# Worked problems on a nanobody against the DUF6883 domain-containing protein from Thermus

Target (DUF6883 domain-containing protein): MALGFSPEAPEALEEALLRHTEEAEEVARRPGFLGQGLVLVLRGPLRGPRREVLLQSVWYLEEEGAAARLVTAYPWRGR

Starting nanobody, the first baseline: QVQLQESGGGLVQAGGSLRLSCAASGGTISTYSMAWFRQAPGKAREFAAGIYSSSGSTDYEDSVKGRFTISRDNAKNTMYLQMNSLKPEDTAVYYCAAVRLVPRNRFRNPESYDYWGKGTQVTVSS

This is the structural model for those sequences.
Amino acid sequence: MALGFSPEAPEALEEALLRHTEEAEEVARRPGFLGQGLVLVLRGPLRGPRREVLLQSVWYLEEEGAAARLVTAYPWRGR
Amino acid sequence: QVQLQESGGGLVQAGGSLRLSCAASGGTISTYSMAWFRQAPGKAREFAAGIYSSSGSTDYEDSVKGRFTISRDNAKNTMYLQMNSLKPEDTAVYYCAAVRLVPRNRFRNPESYDYWGKGTQVTVSS
Repeated sequence: MALGFSPEAPEALEEALLRHTEEAEEVARRPGFLGQGLVLVLRGPLRGPRREVLLQSVWYLEEEGAAARLVTAYPWRGR
Repeated sequence: QVQLQESGGGLVQAGGSLRLSCAASGGTISTYSMAWFRQAPGKAREFAAGIYSSSGSTDYEDSVKGRFTISRDNAKNTMYLQMNSLKPEDTAVYYCAAVRLVPRNRFRNPESYDYWGKGTQVTVSS
């Protein structure tokens, strides 16, 4: 699906993903691998330059103050 | 580890104004979603106002909307709460709080926030 992001300007996707996390709902959370950190599952819009998509994204939060890491993301077509 | 310190509280007459400050150290405030919570005597700590890290969108509890304005000054690494038209029911300890990532459906929940200041007392006399 063409959202309009350029591989030559990756910061636009990074900004859109951060905004997605702020517009999304948390749909699940669980402890990370071996009980370390936290895994959050979010669902909400990802807004591209040309269109938006409903995105499910999975994020890992280390126990320290480091920024969240995106584990995976995909368009959501749930029922 | 970001550390937060509130200031600017005090005693003010109803109808007056105060500006609260939340100075941050050990971290850059623009990378955190931040909020003001307040706790009146005998009550639970409750959301007053917040600002999202990336979008800069703001959210206000209904009873303060139109009277309170949240903002941040990244150069001073400080978040502010401008409180106008103060009422006796605004009397509370005000806390600033920060978190790396908070989705919309948990934004007003104090349990979502990882870093907290010690609080500053605001007392509004009638």

Every structure and every effect on binding given here is computed by a prediction model, not measured in a laboratory.

## CDR3 and the Ala66 loop

Problem: Real talk, is a candidate with two CDR3 replacements, Leu101→Val and Arg104→Lys, bad news for binding?

Solution: No, it's neutral news: predicted binding is about equal, and the baseline stays. Binder Leu101 lies against target Thr21, Trp59 and Leu61, while Val101 only grazes Thr21 and Ala68. Lys104 loses Arg104's contact with Glu23 but keeps the backbone-to-backbone hydrogen bond with Ala24. Binder Asp114 gains a hydrogen bond to the backbone of Gly65, which perhaps offsets the losses.

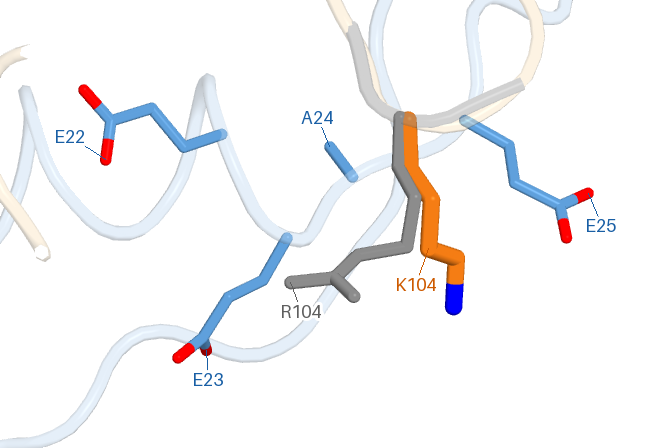
Close-up of Arg104→Lys, with the old side chain gray, the new one orange and target residues Glu22, Glu23, Ala24 and Glu25 blue. These views use one predicted model apiece and draw its polar contacts as dashes; some don't hold up in repeat predictions, and the text doesn't count them.

Problem: Does Arg100→Ser, in CDR3, reduce binding to the target?

Solution: No, predicted binding increases, and this candidate becomes the baseline. Arg100 touches target Ala66 and hydrogen-bonds to its backbone; Ser100 keeps that bond with a much smaller side chain. Nearby, binder Asp114 gains a hydrogen bond to the backbone of Gly65, though close to like-charged Glu64, and Tyr115 now touches Gly65. A small polar residue probably suits this spot better than a long charged one.

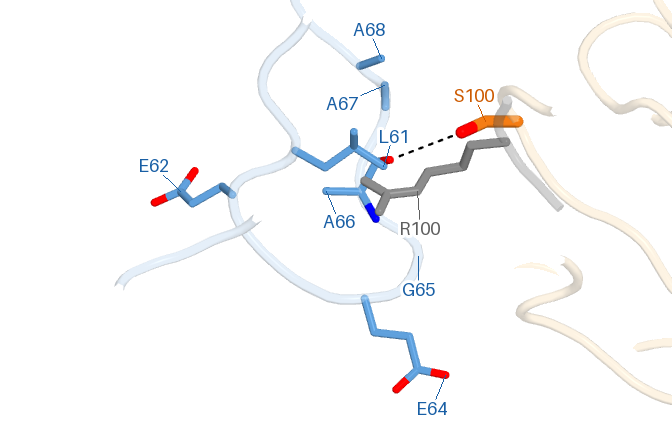
Close-up of Arg100→Ser beside target residues Gly65, Ala66 and Ala67.

Problem: Is the effect of Ser100→Met on affinity positive, negative or null?

Solution: Negative, by prediction; the baseline stays. Met100 rests on target Ala67 but gives up Ser100's hydrogen bond to the backbone of Ala66, and neighboring Leu101 loses its contact with Ala68. The likely reason is polarity: methionine's greasy side chain does not replace the lost bond.

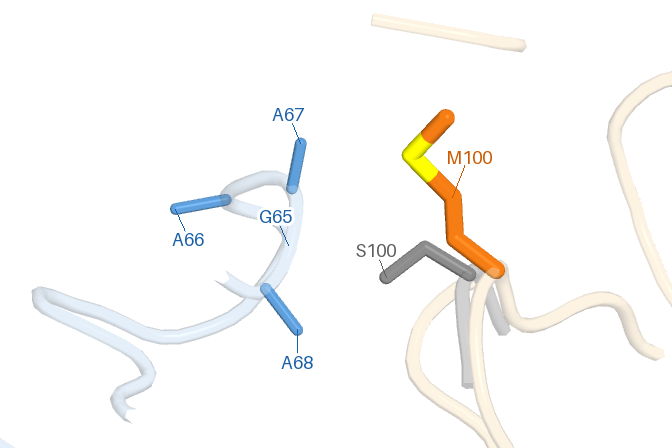
Close-up of Ser100→Met beside target residues Gly65, Ala66, Ala67 and Ala68.

## CDR3 and CDR2 beside the glutamates

Problem: Predict the consequence of Asn105→Arg, in CDR3, for target engagement.

Solution: Probably much weaker engagement, so the baseline stays. Asn105 touches target Glu25, and its side chain hydrogen-bonds to the backbone of Glu26. The model offers no trustworthy placement for Arg105. Opposite charge alone would favor arginine beside glutamates, so its greater size may be the obstacle.

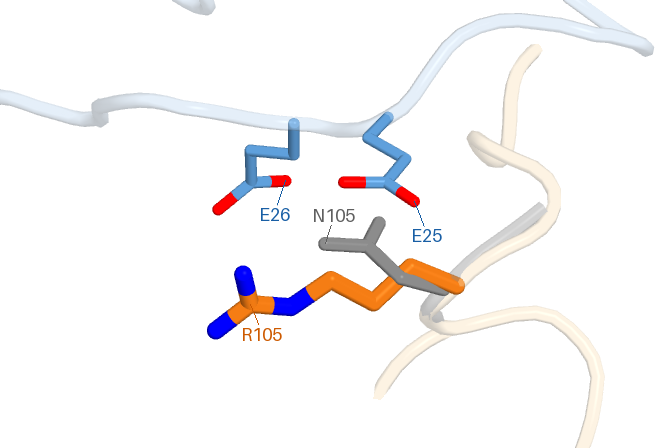
Close-up of Asn105→Arg, laid onto the earlier design's pose, with target residues Glu25 and Glu26.

Problem: Compare the candidate carrying Tyr52→Arg in CDR2 and Leu101→Val in CDR3 with the baseline: which binds the target more tightly?

Solution: The baseline does, by a wide predicted margin, and it stays. Arg52 keeps Tyr52's contact with target Glu22 and adds a hydrogen bond to that residue's backbone. Val101, however, loses Leu101's contact with Trp59, and binder Ser54 and Ser55 let go of Arg19. Less apolar contact at 101 may contribute, but the paired replacements cannot be judged separately.

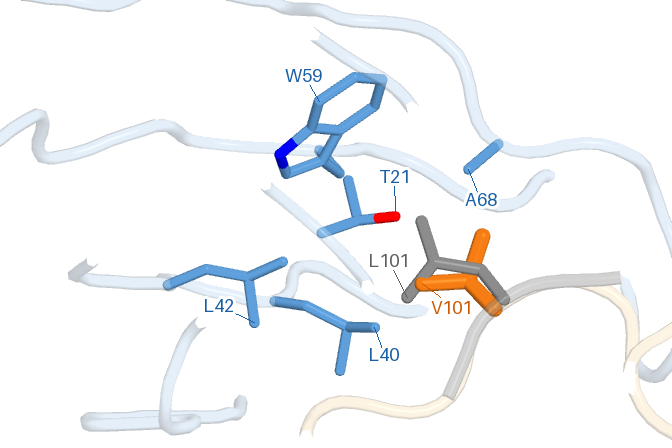
Close-up of Leu101→Val beside target residues Thr21, Leu40, Leu42, Trp59 and Ala68.

Problem: Is Asn105→Thr bad news for binding?

Solution: Yes, predicted binding suffers badly, and the baseline stays. Asn105's contact with target Glu25 and its hydrogen bond to the backbone of Glu26 are the features at stake, and Thr105 has no reliable modelled position. Threonine is polar too, so polarity alone is apparently not enough here.

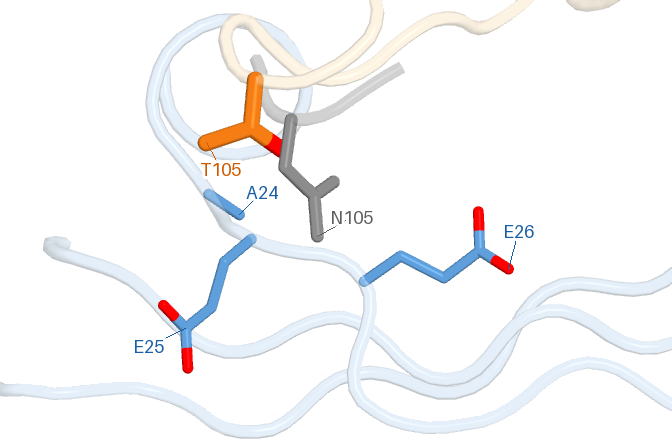
Close-up of Asn105→Thr beside target residues Ala24, Glu25 and Glu26.

Problem: Does Val102→Tyr, in CDR3, reduce binding to the target?

Solution: Yes, it reduces predicted binding greatly; the baseline stays. Val102 has only marginal contact with target Thr21 and Glu22, and Tyr102 cannot be placed with confidence. Those contacts do not explain so large a loss, though tyrosine's bulk may be poorly tolerated.

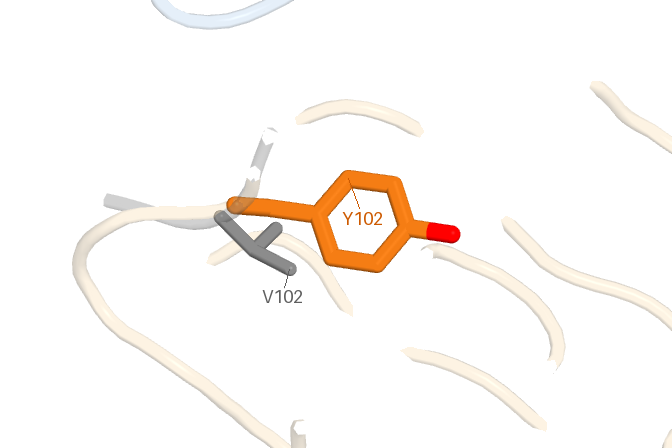
Close-up of Val102→Tyr, with no target residue close enough to be drawn.

## CDR3 between Thr21 and Ala68

Problem: Is the effect on affinity of Leu101→Glu together with Asp114→Tyr positive, negative or null?

Solution: Negative, and strongly so by prediction; the baseline stays. Leu101 touches target Thr21, Trp59 and Ala68, while Asp114 contacts Glu64 and Gly65 and hydrogen-bonds to the backbone of Gly65. Neither new side chain has a dependable pose. A charged glutamate is probably a poor match for the largely apolar surroundings of 101, but Tyr114 may share the blame.

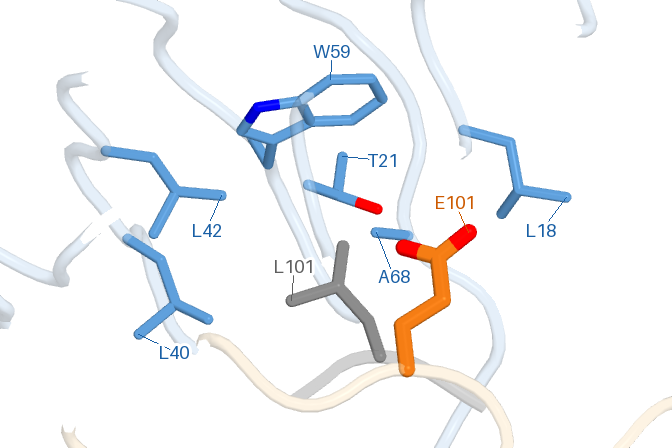
Close-up of Leu101→Glu beside target residues including Thr21, Leu40, Leu42, Trp59 and Ala68.

Problem: Predict the consequence of Ser100→Pro for target engagement.

Solution: Probably much weaker engagement; the baseline stays. Pro100 only skims target Gly65 and Ala66, the hydrogen bond from Ser100 to the backbone of Ala66 disappears, and Leu101 again loses Ala68. Proline's side chain has no polar group to restore the bond, a plausible reason for the drop.

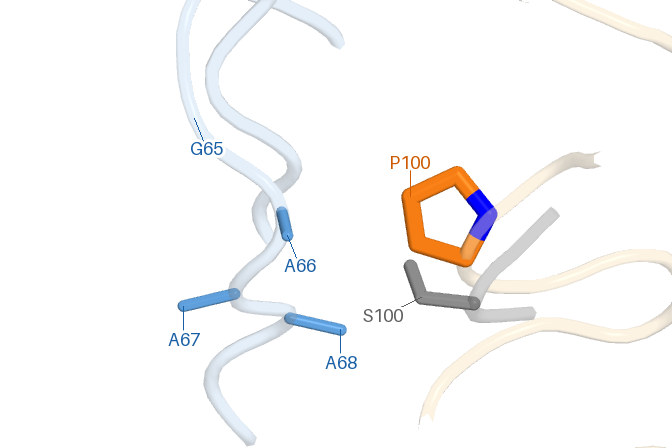
Close-up of Ser100→Pro beside target residues Gly65, Ala66, Ala67 and Ala68.

Problem: Compare the candidate with Ser100→Gln and Val102→Leu with the baseline: which binds more tightly?

Solution: The baseline, by a large predicted margin, so it stays. Ser100 bonds to the backbone of target Ala66, and Val102 lightly meets Thr21 and Glu22; the model is unsure where either new side chain goes. Glutamine is polar but larger than serine, so size may matter at 100. The pairing leaves the cause open.

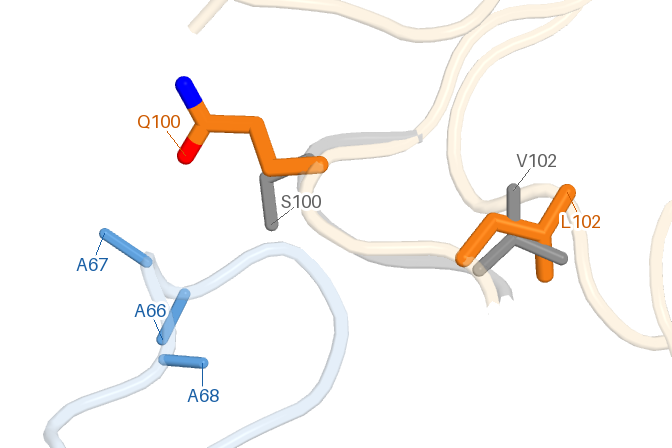
Close-up of Ser100→Gln and Val102→Leu, laid onto the earlier design's pose, with target residues Ala66, Ala67 and Ala68.

## Arg106, Asn105 and the CDR2 edge

Problem: Is Arg106→Ala, in CDR3, bad news for binding?

Solution: Yes, predicted binding falls sharply, and the baseline stays. Arg106 forms a salt bridge with target Glu26, despite lying near like-charged Arg29. Alanine has no charge with which to keep that bridge, the likely reason for the loss, although Ala106 itself is not confidently placed.

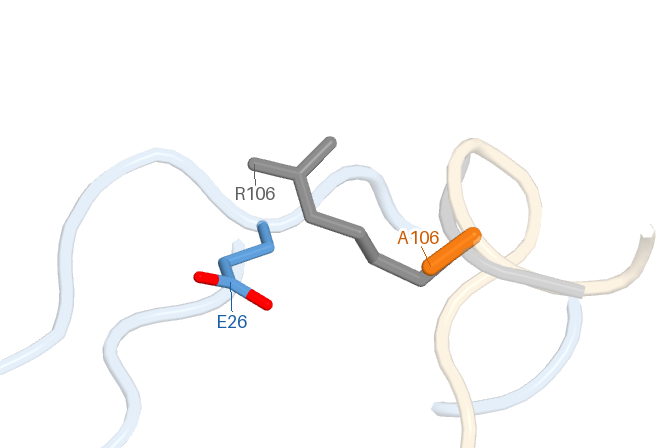
Close-up of Arg106→Ala beside target residue Glu26.

Problem: Does pairing Ser54→Tyr in CDR2 with Arg106→Gly in CDR3 reduce binding to the target?

Solution: Yes, predicted binding drops far below the baseline, which stays. Ser54 touches target Leu18, hydrogen-bonds to Arg19 and makes a backbone hydrogen bond to Glu22; Arg106 holds its salt bridge with Glu26. Neither replacement has a trustworthy pose. Glycine removes the charge at 106, a likely contributor, while the part played by Tyr54 remains unknown.

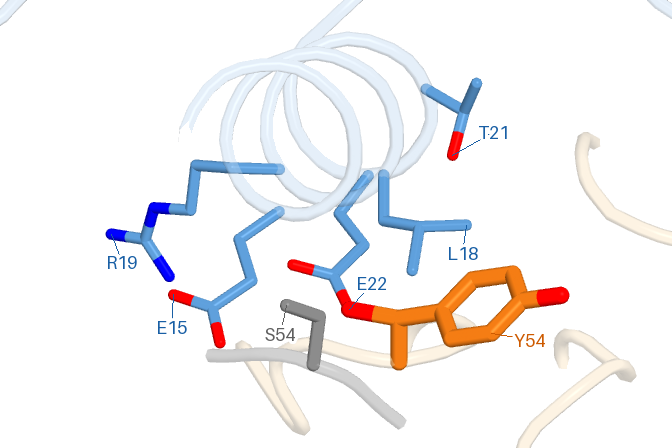
Close-up of Ser54→Tyr beside target residues Glu15, Leu18, Arg19, Thr21 and Glu22.

Problem: Is the effect of Asn105→Ser on affinity positive, negative or null?

Solution: Negative, with a large predicted loss; the baseline stays. Asn105 still supplies the contact with target Glu25 and the side-chain bond to the backbone of Glu26, and Ser105's position is uncertain. Serine is polar but shorter, so it may not reach as asparagine does.

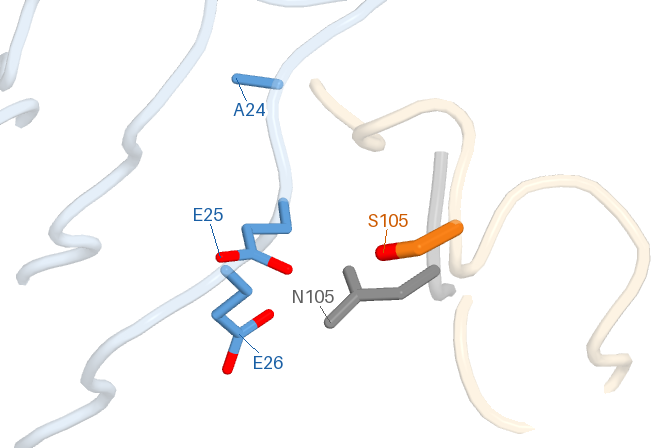
Close-up of Asn105→Ser beside target residues Ala24, Glu25 and Glu26.

Problem: Predict the consequence of Ser54→Val for target engagement.

Solution: Probably stronger engagement, and this candidate becomes the baseline. Val54 touches target Leu18, Arg19 and Glu22 and keeps the backbone hydrogen bond to Glu22. It gives up Ser54's hydrogen bond to Arg19, and Ser55 loses its own contact there. Extra apolar contact beside Leu18 may outweigh those losses.

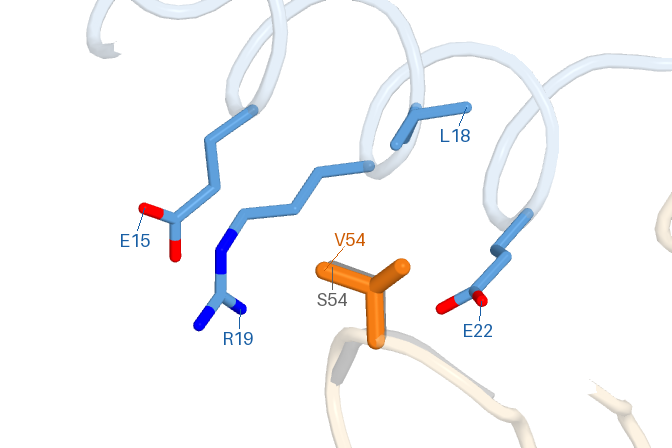
Close-up of Ser54→Val beside target residues Glu15, Leu18, Arg19 and Glu22.

Problem: Compare the candidate with Val102→Trp and Arg104→Tyr with the baseline: which binds the target more tightly?

Solution: The baseline, by a wide predicted margin, so it stays. Arg104 touches target Glu23, hydrogen-bonds through its side chain to the backbone of Glu22, and shares a backbone-to-backbone bond with Ala24. Neither new residue is placed reliably. Losing a positive charge near Glu23 may hurt, as may tryptophan's bulk; the pair cannot be untangled.

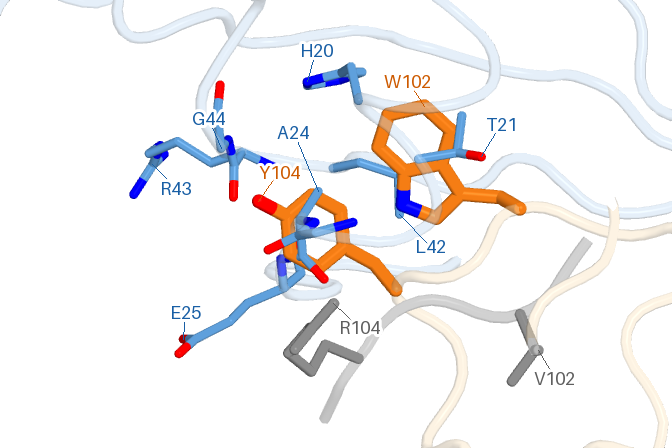
Close-up of Arg104→Tyr and Val102→Trp, laid onto the earlier design's pose, with target residues including Thr21, Glu23, Ala24 and Glu25.

Problem: Is Tyr52→Phe combined with Asn105→Gln bad news for binding?

Solution: Yes, predicted binding suffers heavily, and the baseline stays. Yet Phe52 still touches target Glu22, and Gln105 retains contact with Glu25 and Glu26 and the bond to the backbone of Glu26. Elsewhere, Arg104 loses Glu23 and its backbone bond with Ala24, and Pro103 loses Glu25. The contacts only partly account for so large a fall.

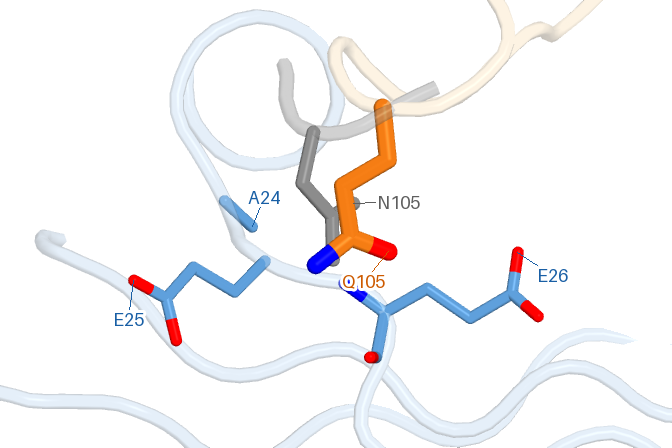
Close-up of Asn105→Gln beside target residues Ala24, Glu25 and Glu26.

## Position 101 and the target's strands

Problem: Does Leu101→Phe together with Asp114→Ser reduce binding to the target?

Solution: No, predicted binding increases, and this candidate becomes the baseline. Phe101 touches target Thr21, Leu40, Leu42, Trp59, Leu61 and Ala68, a wider apolar patch than Leu101 covers, and gains a backbone-to-backbone hydrogen bond with Gly65. Ser114 gives up Asp114's bond to the backbone of Gly65 but also its like charge near Glu64. Phenylalanine's larger apolar surface is a likely contributor, though the gain belongs to the pair.

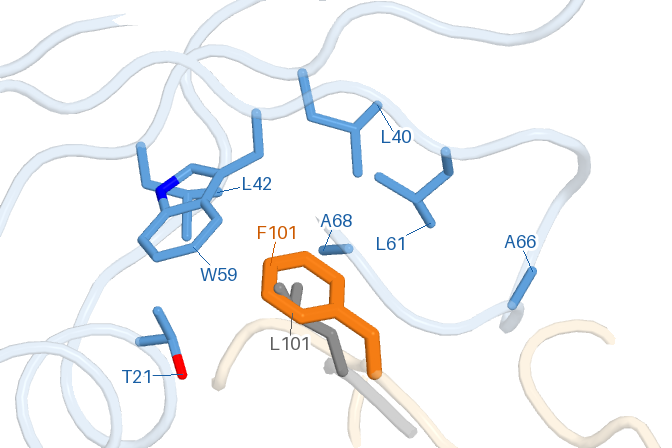
Close-up of Leu101→Phe beside target residues Thr21, Leu40, Leu42, Trp59, Leu61, Ala66 and Ala68.

Problem: Is the effect of Phe101→Val on affinity positive, negative or null?

Solution: Negative, by prediction; the baseline stays. Val101 retains only Thr21 and Ala68 on the target, losing Leu40, Leu42, Trp59, Leu61 and the backbone bond with Gly65. Its smaller side chain probably leaves too much of the apolar patch uncovered. Here the replacement stands alone, so the preference for Phe101 over Val101 is isolated.

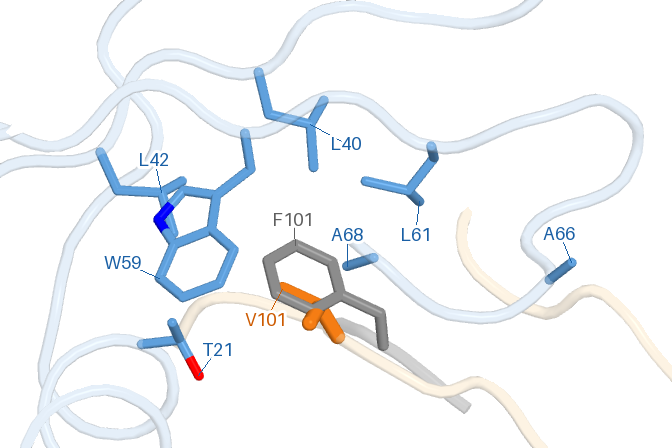
Close-up of Phe101→Val beside target residues Thr21, Leu40, Leu42, Trp59, Leu61, Ala66 and Ala68.

The overall best is therefore the candidate with Ser54→Val, Arg100→Ser, Leu101→Phe and Asp114→Ser, predicted to bind far better than the starting design.

Final nanobody: QVQLQESGGGLVQAGGSLRLSCAASGGTISTYSMAWFRQAPGKAREFAAGIYSVSGSTDYEDSVKGRFTISRDNAKNTMYLQMNSLKPEDTAVYYCAAVSFVPRNRFRNPESYSYWGKGTQVTVSS

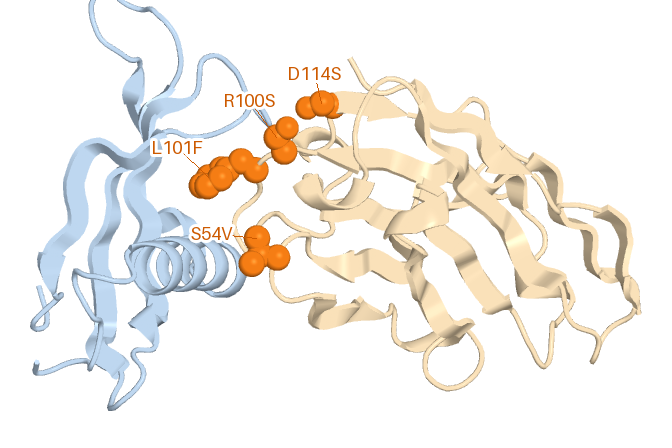
The whole final complex, with the target pale blue, the binder pale orange and the side chains that differ from the start as orange spheres.

## What this target wants from a binder

The predictions favor a large apolar side chain at 101, facing Thr21, Trp59 and the strand leucines. Phenylalanine clearly beats valine there; its edge over leucine was seen only alongside Ser114. Position 100, by the Ala66 loop, favors small, polar serine over arginine, methionine or proline.

Beside the glutamates, keep Asn105: arginine, threonine and serine each cost much predicted binding alone, and glutamine did so in a pair. Keep Arg106 for its salt bridge with Glu26. At 54, valine is favored over serine near Leu18.

Avoid tyrosine at 102; leucine and tryptophan also fared badly there, but only in pairs. Evidence at 52, 104 and 114 comes entirely from paired replacements, so retaining Tyr52 and Arg104, and preferring Ser114, are tentative choices.